Side-chain changes in a nanobody against a Hyphomicrobiales amidohydrolase

The surface this nanobody covers on its target, an amidohydrolase from Hyphomicrobiales, is mainly a helix and a neighbouring strand. The helix displays alanines and leucines beside acidic glutamates, and the strand offers backbone for hydrogen bonding. All structures and binding effects here are computed, and none is measured.

Target sequence: MADTSARLFNCCTGHAAPDWKQFERLELAGCMDDPSEPGHTLGLLPAFKAKFFTIYGRFPEPDGTCEAITDVFYPLEALEVAAELALLSGLPVIVHPSLADC

Starting nanobody: DVQLVESGGGLVQPGGSLRLSCAASGFTSSIFVMGWFRQAPGKEREFIGAISWRGGRTFYAVSVKGRFTISRDNSKNTLYLQMNSLRPEDTAVYYCAALALETGDYYYGKHYWGQGTLVTVSS

Backbone model:
């Protein structure tokens, strides 16, 4: 079945942990594919609209962009994965408030 | 107030085994993970492995996979690290750690650390 590497790092090259030092924090948000732009993702969605949940690594300023680390389909599992990645990396983590209602 | 207290460290010969314990108390969040780190003198702290609260899933660093086992006794709120086939390079201070997702208007993970327990692998 899905192993730990696929569970924690399925958006990372080779399902391997990224270099955590490049990020200033982790973020968890609900997402869906953008129906109006194939290949794009809408993020920061409340849980009831989300089709999946992504944990991101946030680059420090001035870049301020992010890199997806893993996609998770189940909201409680996403919270658990976010906590696991935060512990593993030592990075702070921000969780979108709508996910706390799960 | 969250407390993590390690015990079980000591001197062991190469090839030997040792079991560490971490007594945990004071968590108010239902979403947290606990794990183990180690730090050898002059080196950065290294992640060993973790166990999730809800599912009991474990994840291990490649360096210890197959030799170390993490388990939890929820009735005693205690985390364990069983270390087998120990090698001199396993010599380090071992730390119990946890991350809790604290609820509120804006959610943050809070990291918690124990005091550490020394493990020395030497003949």
């Amino acid at each position: 079945m899905a192993d730990t590497s696929a569970r924690l790092f399925n958006c990372c090259t080779g399902h391997a942990a990224p270099d955590w030092k490049q990020f200033e924090r982790l973020e968890l948000a609900g997402c869906m594919d953008d129906p109006s732009e194939p290949g794009h993702t809408l993020g920061l969605l409340p849980a009831f609209k989300a089709k999946f949940f992504t944990i991101y690594g946030r680059f420090p300023e001035p870049d301020g962009t992010c890199e997806a680390i893993t996609d998770v389909f189940y909201p409680l599992e996403a919270l658990e994965v976010a906590a696991e990645l935060a512990l593993l990396s030592g990075l702070p983590v921000i969780v979108h408030p709508s996910l706390a209602d799960c | 107030d969250v407390q993590l207290v390690e015990s079980g460290g000591g001197l062991v010969q190469p090839g030997g085994s040792l079991r560490l314990s971490c007594a945990a108390s004071g968590f108010t969040s239902s979403i947290f993970v606990m794990g183990w780190f180690r730090q050898a003198p002059g080196k950065e702290r290294e992640f060993i492995g973790a166990i999730s609260w809800r599912g009991g899933r474990t994840f291990y660093a490649v360096s210890v996979k197959g030799r170390f086992t993490i388990s939890r006794d929820n009735s005693k709120n205690t985390l364990y690290l069983q270390m087998n086939s120990l090698r001199p390079e396993d010599t380090a201070v071992y730390y119990c750690a946890a991350l809790a997702l604290e609820t509120g208007d804006y959610y943050y993970g809070k990291h918690y650390w124990g005091q550490g327990t020394l493990v020395t692998v030497s003949s």

Numbering is sequential along each chain, with no antibody scheme applied. Each design modifies the baseline, meaning the best design so far. Changed residues belong to the binder, and the residues they touch belong to the target.

The first design makes p.Gly109Leu in CDR3, where glycine forms a backbone hydrogen bond with target Val93. Predicted binding is far stronger, and this becomes the baseline. Leucine keeps the bond and packs against Ala82, Ala83, Val93 and Val95, probably filling a hydrophobic space between the helix and strand.

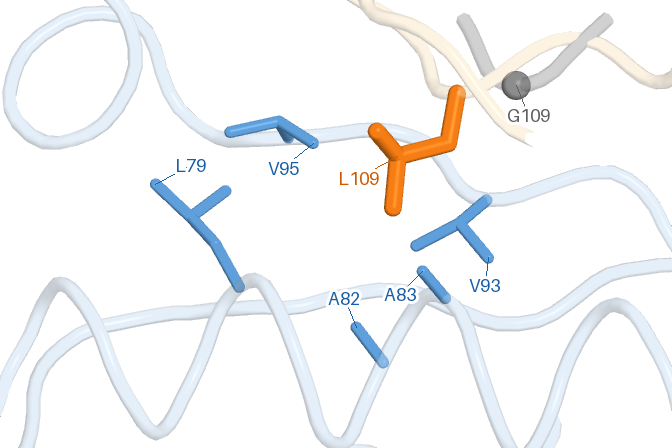
The p.Gly109Leu change near Ala82, Ala83, Val93 and Val95, with the old residue gray, the new orange and target residues blue. Throughout, dashed lines are the polar contacts of just the one model drawn; the text goes by what most predictions agree on, which may be fewer bonds.

Next, p.Phe32Leu comes with p.His111Phe. Phe32 rests on target Leu79, while His111 hydrogen-bonds to the Ala86 backbone and contacts Ala86, Gly90 and Leu91. The design scores level with the baseline, which stays. Leu32 adds Ala83, while Phe111 loses the hydrogen bond and lies against Ala86 and Leu87, so gains and losses may cancel.

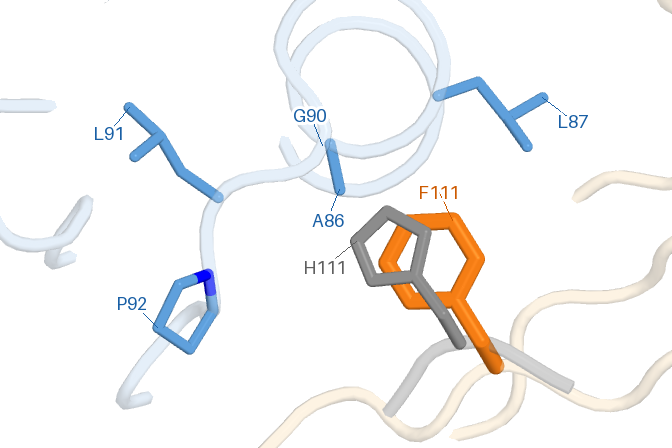
The p.His111Phe change beside target Ala86, Leu87, Gly90 and Leu91.

In CDR2, p.Ser52Arg and p.Arg54His replace a serine that grazes target Glu80 and Glu84 and an arginine that grazes Leu76 and Glu80. This is a far poorer predicted binder and is dropped. It cannot be placed reliably on the target, so no contacts reveal which change is responsible.

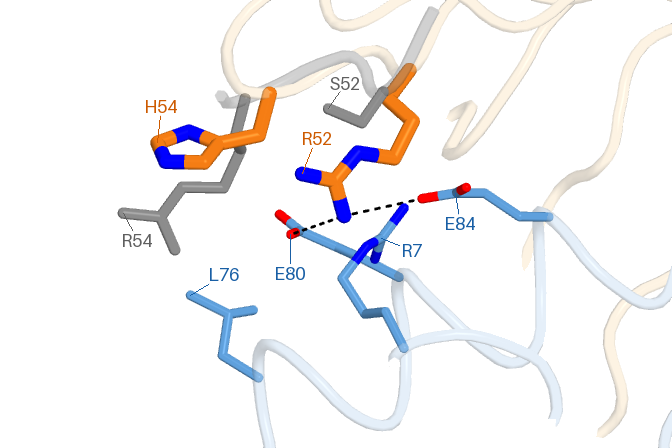
The p.Ser52Arg and p.Arg54His changes near target Arg7, Leu76, Glu80 and Glu84.

The pair p.Gly35Ala and p.Leu101Gln alters light contacts, Gly35 with target Leu87 and Leu101 with Val95 and Ala100. It scores far below the baseline and is set aside. No dependable binding position emerges. Crowding at 35 or a polar amide beside hydrophobic residues could each contribute.

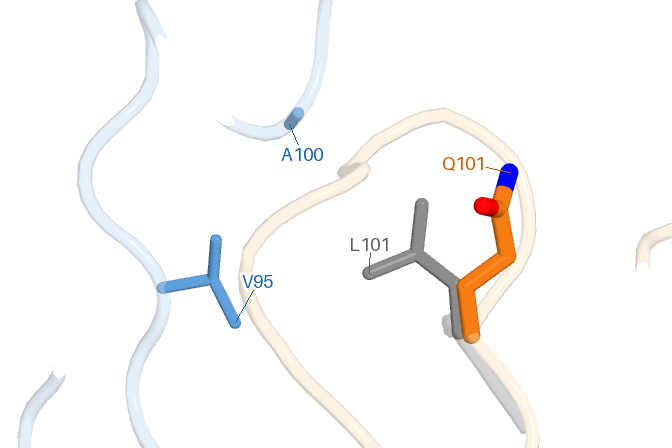
The p.Leu101Gln change, overlaid on the earlier pose, near target Val95 and Ala100.

The single change p.Val33Leu enlarges a CDR1 residue seated against target Ala83, Glu84 and Leu87. Predicted binding is much weaker, so valine stays. The modelled complex is uncertain, but a longer side chain may fit poorly this close to the helix.

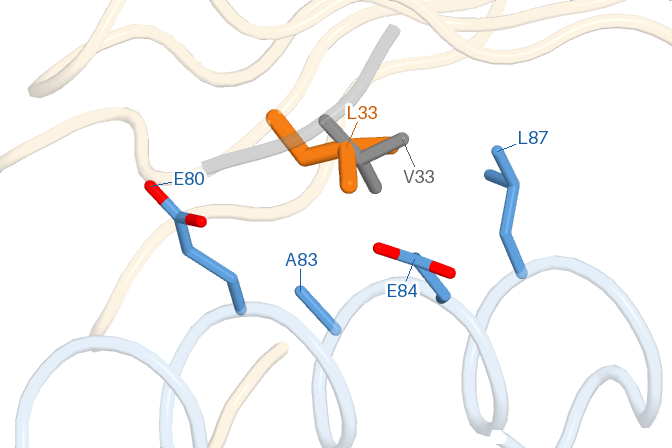
The p.Val33Leu change facing target Ala83, Glu84 and Leu87.

Another design combines p.Arg54Leu and p.Tyr108Asp. Arg54 brushes target Leu76 and Glu80, and Tyr108 skims Val93, Ile94 and Val95. It scores below the baseline and is not kept. Leu54 makes a backbone hydrogen bond to Glu80, and Asp108 stays in slight contact with the strand. Binder Tyr106 loses Ile94, however, and binder Leu109 loses its bond to Val93, suggesting that disturbed strand pairing is part of the cost.

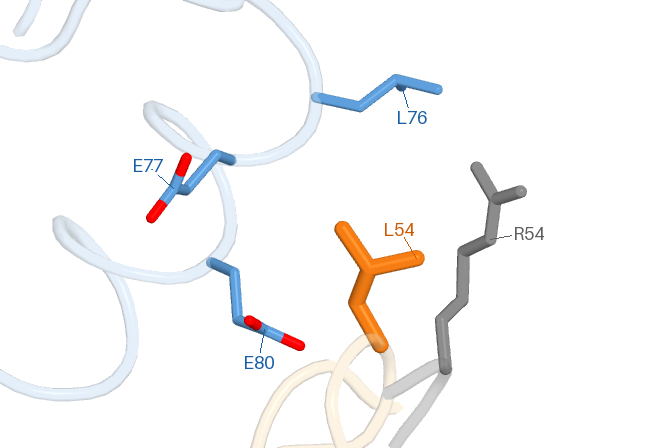
The p.Arg54Leu change near target Leu76, Glu77 and Glu80.

With p.Arg57Ser and p.Leu109Gly, the binder gives up an arginine lying against the like-charged target Arg7 and the leucine between helix and strand. The result is a much poorer predicted binder, and the baseline holds. There is no trustworthy pose. Lost leucine packing would fit the first design, but the change at 57 may also matter.

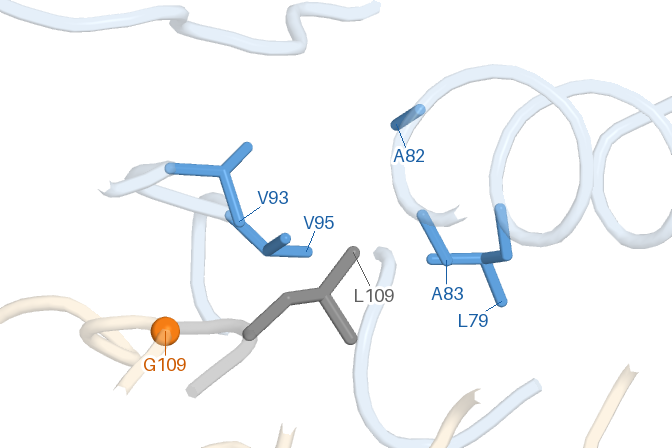
The p.Leu109Gly change beside target Ala82, Ala83, Val93 and Val95.

Now p.Phe32Leu is paired with p.Gly55Ser. Phe32 contacts target Leu79, and Gly55 only just reaches Glu80. Predicted binding is stronger, and both changes enter the baseline. Leu32 settles against Ala83, Ser55 hydrogen-bonds to Glu80, and binder Ser52 gains a hydrogen bond to Glu84, although some packing on target Leu87 and Leu91 is lost. Small hydroxyl donors plausibly suit these carboxylates, but neither change is tested alone.

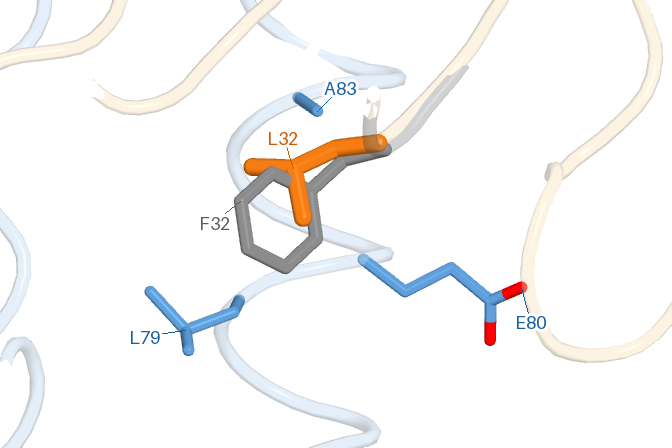
The p.Phe32Leu change near target Leu79, Glu80 and Ala83.

The change p.Tyr107Phe takes the hydroxyl off a residue that pairs with the backbone of target Val95 and contacts Val95, Pro97 and Ala100. Predicted binding is essentially unchanged, so the baseline keeps tyrosine. Phenylalanine retains the backbone bond and the Ala100 contact, suggesting that the hydroxyl adds little.

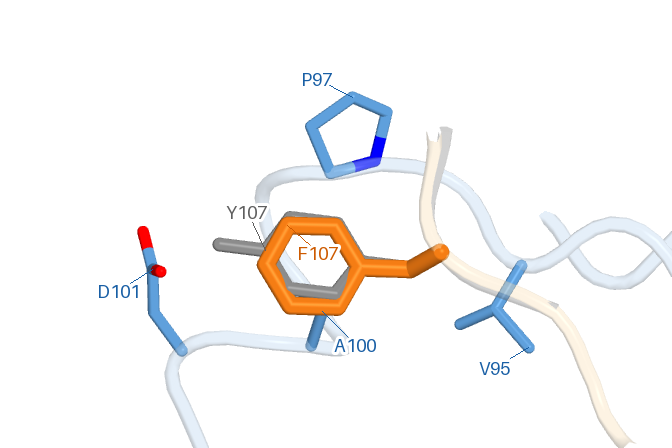
The p.Tyr107Phe change beside target Val95, Pro97 and Ala100.

The next design makes p.Leu99Val and p.Tyr107Met, replacing that same tyrosine and a leucine resting on target Ala83, Ala86 and Leu87. It scores above the baseline and takes its place. Val99 touches the same helix residues, while Met107 keeps the backbone bond and packs against Val95 and Ala100. Among nearby shifts, binder Val33 trades Glu84 for Leu87, Tyr108 gains Ile94 and His111 regains Leu91. The smaller side chains may together let CDR3 settle more closely.

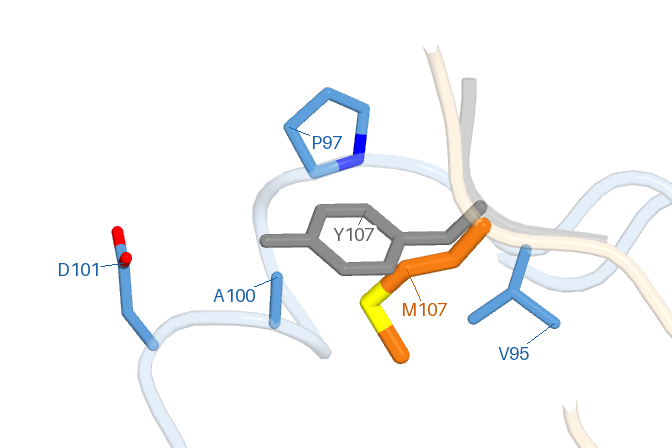
The p.Tyr107Met change beside target Val95, Pro97 and Ala100.

Then come p.Ser52Arg and p.Val99Trp. Ser52 contacts target Glu80 and hydrogen-bonds to Glu84, and Val99 covers Ala83, Ala86 and Leu87. Predicted binding is far weaker, and neither change is kept. Arg52 forms salt bridges with Glu77, Glu80 and Glu84, but it approaches the positive Arg7, and binder Ser55 loses its hydrogen bonds to Glu80. Trp99 does not retain Ala83. Bulk and repulsion probably outweigh the salt bridges.

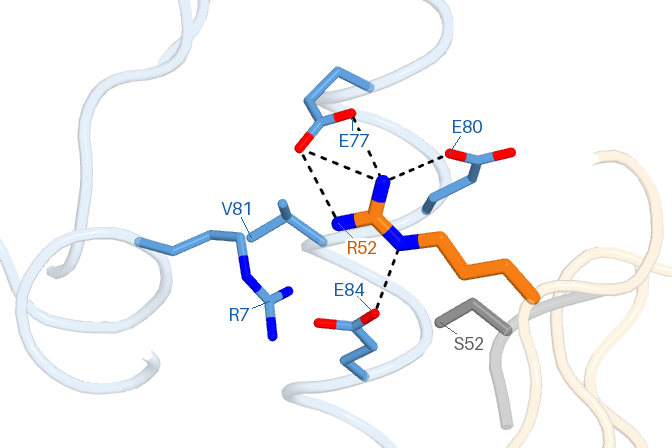
The p.Ser52Arg change among target Arg7, Glu77, Glu80 and Glu84.

With p.Ser52Tyr and p.Leu109Phe, aromatic rings replace the serine bonded to target Glu84 and the leucine touching Ala82, Ala83, Val93 and Val95. The design scores about the same, leaving the baseline in place. Tyr52 hydrogen-bonds to Arg7 and Glu84, and Phe109 adds Leu79, but binder Ser55 again loses its bonds to Glu80. This looks like an even trade.

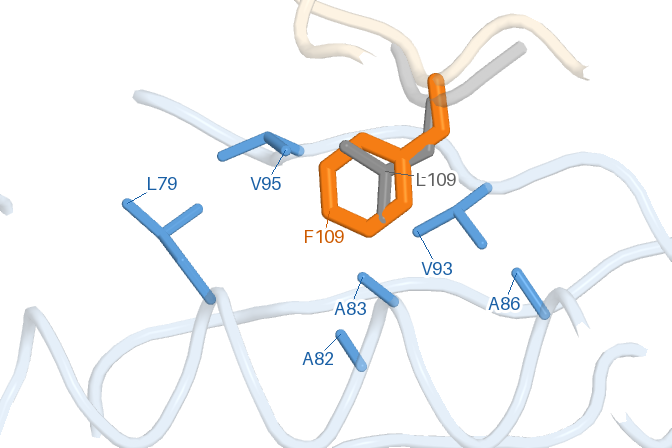
The p.Leu109Phe change near target Leu79, Ala82, Ala83, Val93 and Val95.

On its own, p.Leu109Gly removes the side chain contacting target Ala82, Ala83, Val93 and Val95. Predicted binding hardly moves, and the baseline retains leucine. Glycine keeps only the backbone bond to Val93. The contacts do not explain why leucine matters so much in the first design and so little here, though the changes adopted since may make the interface less dependent on it.

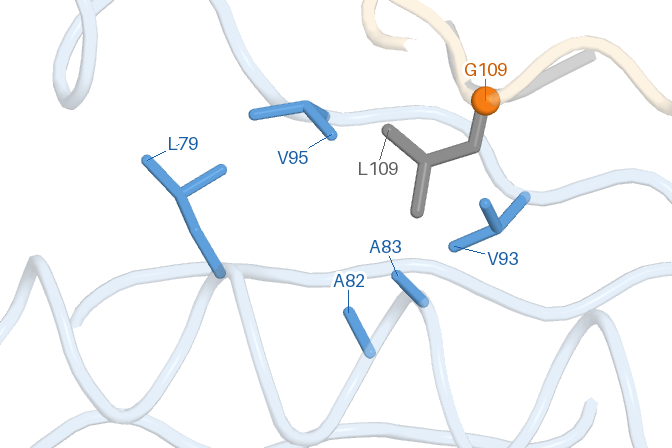
The p.Leu109Gly change facing target Ala82, Ala83, Val93 and Val95.

The changes p.Val33Leu and p.Val99Leu lengthen valines that both sit on target Ala83 and Leu87, with Val99 also reaching Ala86. This is a poorer predicted binder, so the valines remain. The leucines keep those contacts and Leu33 adds Glu84, but binder His111 loses its Ala86 hydrogen bond and its Leu91 contact. Extra bulk may shift the binder on the helix, consistent with the earlier results at both positions.

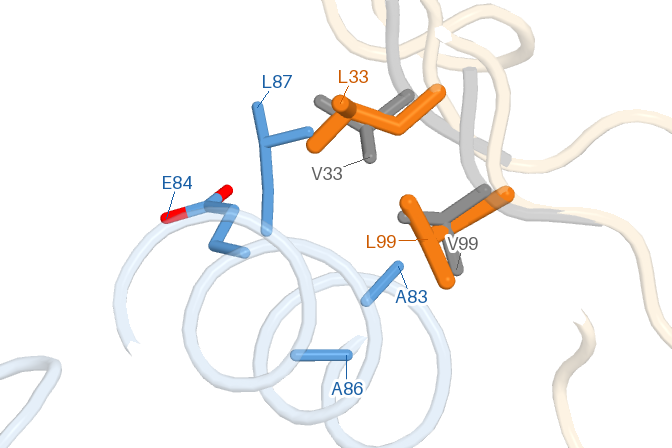
The p.Val99Leu and p.Val33Leu changes against target Ala83, Glu84, Ala86 and Leu87.

In p.Tyr106Phe, the original ring leans on target Ile94. The variant is a comparable predicted binder, and the baseline is unchanged. Phenylalanine makes the same contact, so the hydroxyl appears dispensable.

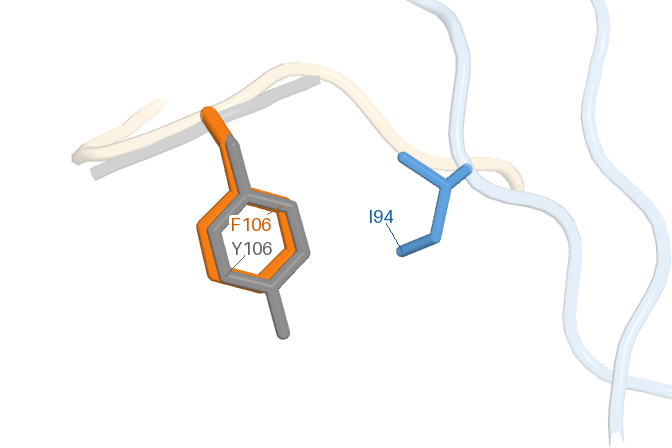
The p.Tyr106Phe change beside target Ile94.

Another pairing is p.Leu32Glu with p.Val99Trp, where Leu32 touches target Ala83 and Val99 touches Ala83, Ala86 and Leu87. It scores below the baseline and is discarded. Glu32 lies against Leu79 and Ala83, Trp99 misses Ala83, binder His111 loses Ala86, and binder Leu109 loses Val95. Both a charge on nonpolar surface and an oversized ring are plausible costs, despite added framework packing on target Leu87.

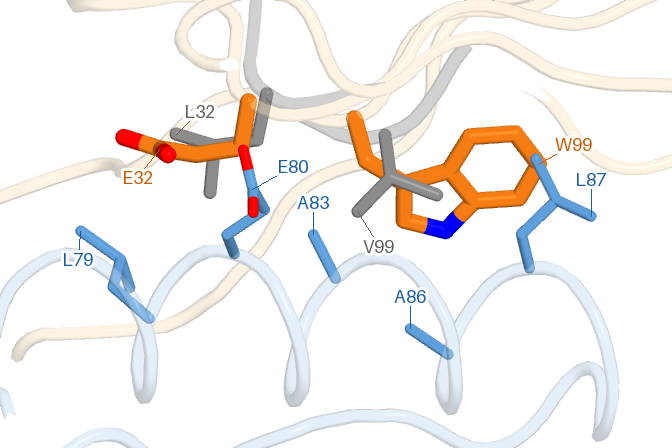
The p.Val99Trp and p.Leu32Glu changes near target Leu79, Ala83, Ala86 and Leu87.

The combination p.Gly35Leu and p.Arg57Lys alters a glycine at the fringe of target Leu87 and the arginine against target Arg7. Predicted binding is much weaker, and the baseline stands. No reliable complex is available to explain this. Both designs that add a side chain at 35 fare badly, hinting at limited room, but each carries a second change.

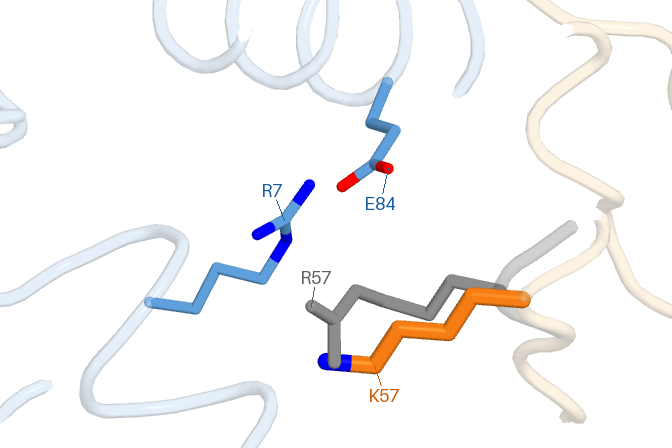
The p.Arg57Lys change, overlaid on the earlier pose, near target Arg7 and Glu84.

The best design overall is the tenth, carrying p.Phe32Leu, p.Gly55Ser, p.Leu99Val, p.Tyr107Met and p.Gly109Leu. Its interface is modelled with confidence, and its predicted binding is far stronger than that of the starting nanobody.

Its sequence: DVQLVESGGGLVQPGGSLRLSCAASGFTSSILVMGWFRQAPGKEREFIGAISWRSGRTFYAVSVKGRFTISRDNSKNTLYLQMNSLRPEDTAVYYCAAVALETGDYMYLKHYWGQGTLVTVSS

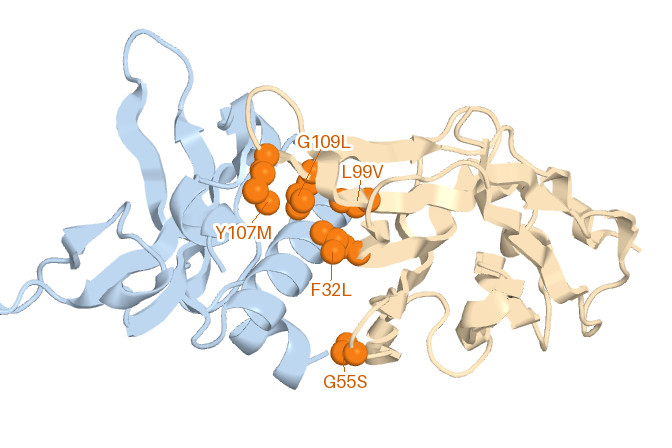
The whole final complex, with the target pale blue, the binder pale orange and side chains that differ from the start as orange spheres.

Against this target, the predictions favor compact hydrophobic side chains over the helix patch of Ala83, Ala86 and Leu87, with valine at binder positions 33 and 99 and leucine alongside at 32. They favor neutral hydrogen-bond donors, such as binder Ser52 and Ser55, facing target Glu80 and Glu84. CDR3 should keep its backbone bonds from positions 107 and 109 to target Val95 and Val93. Methionine or an aromatic ring is accommodated at 107, and leucine at 109 can help greatly, depending on the rest of the interface.

The predictions argue most directly against leucine at binder position 33. On the less certain evidence of paired changes, they also discourage tryptophan at 99, arginine at 52, acidic residues at 32 or 108, and enlarging Gly35. Added contacts, even salt bridges, seem to bring little when they displace the hydrogen bonds around them.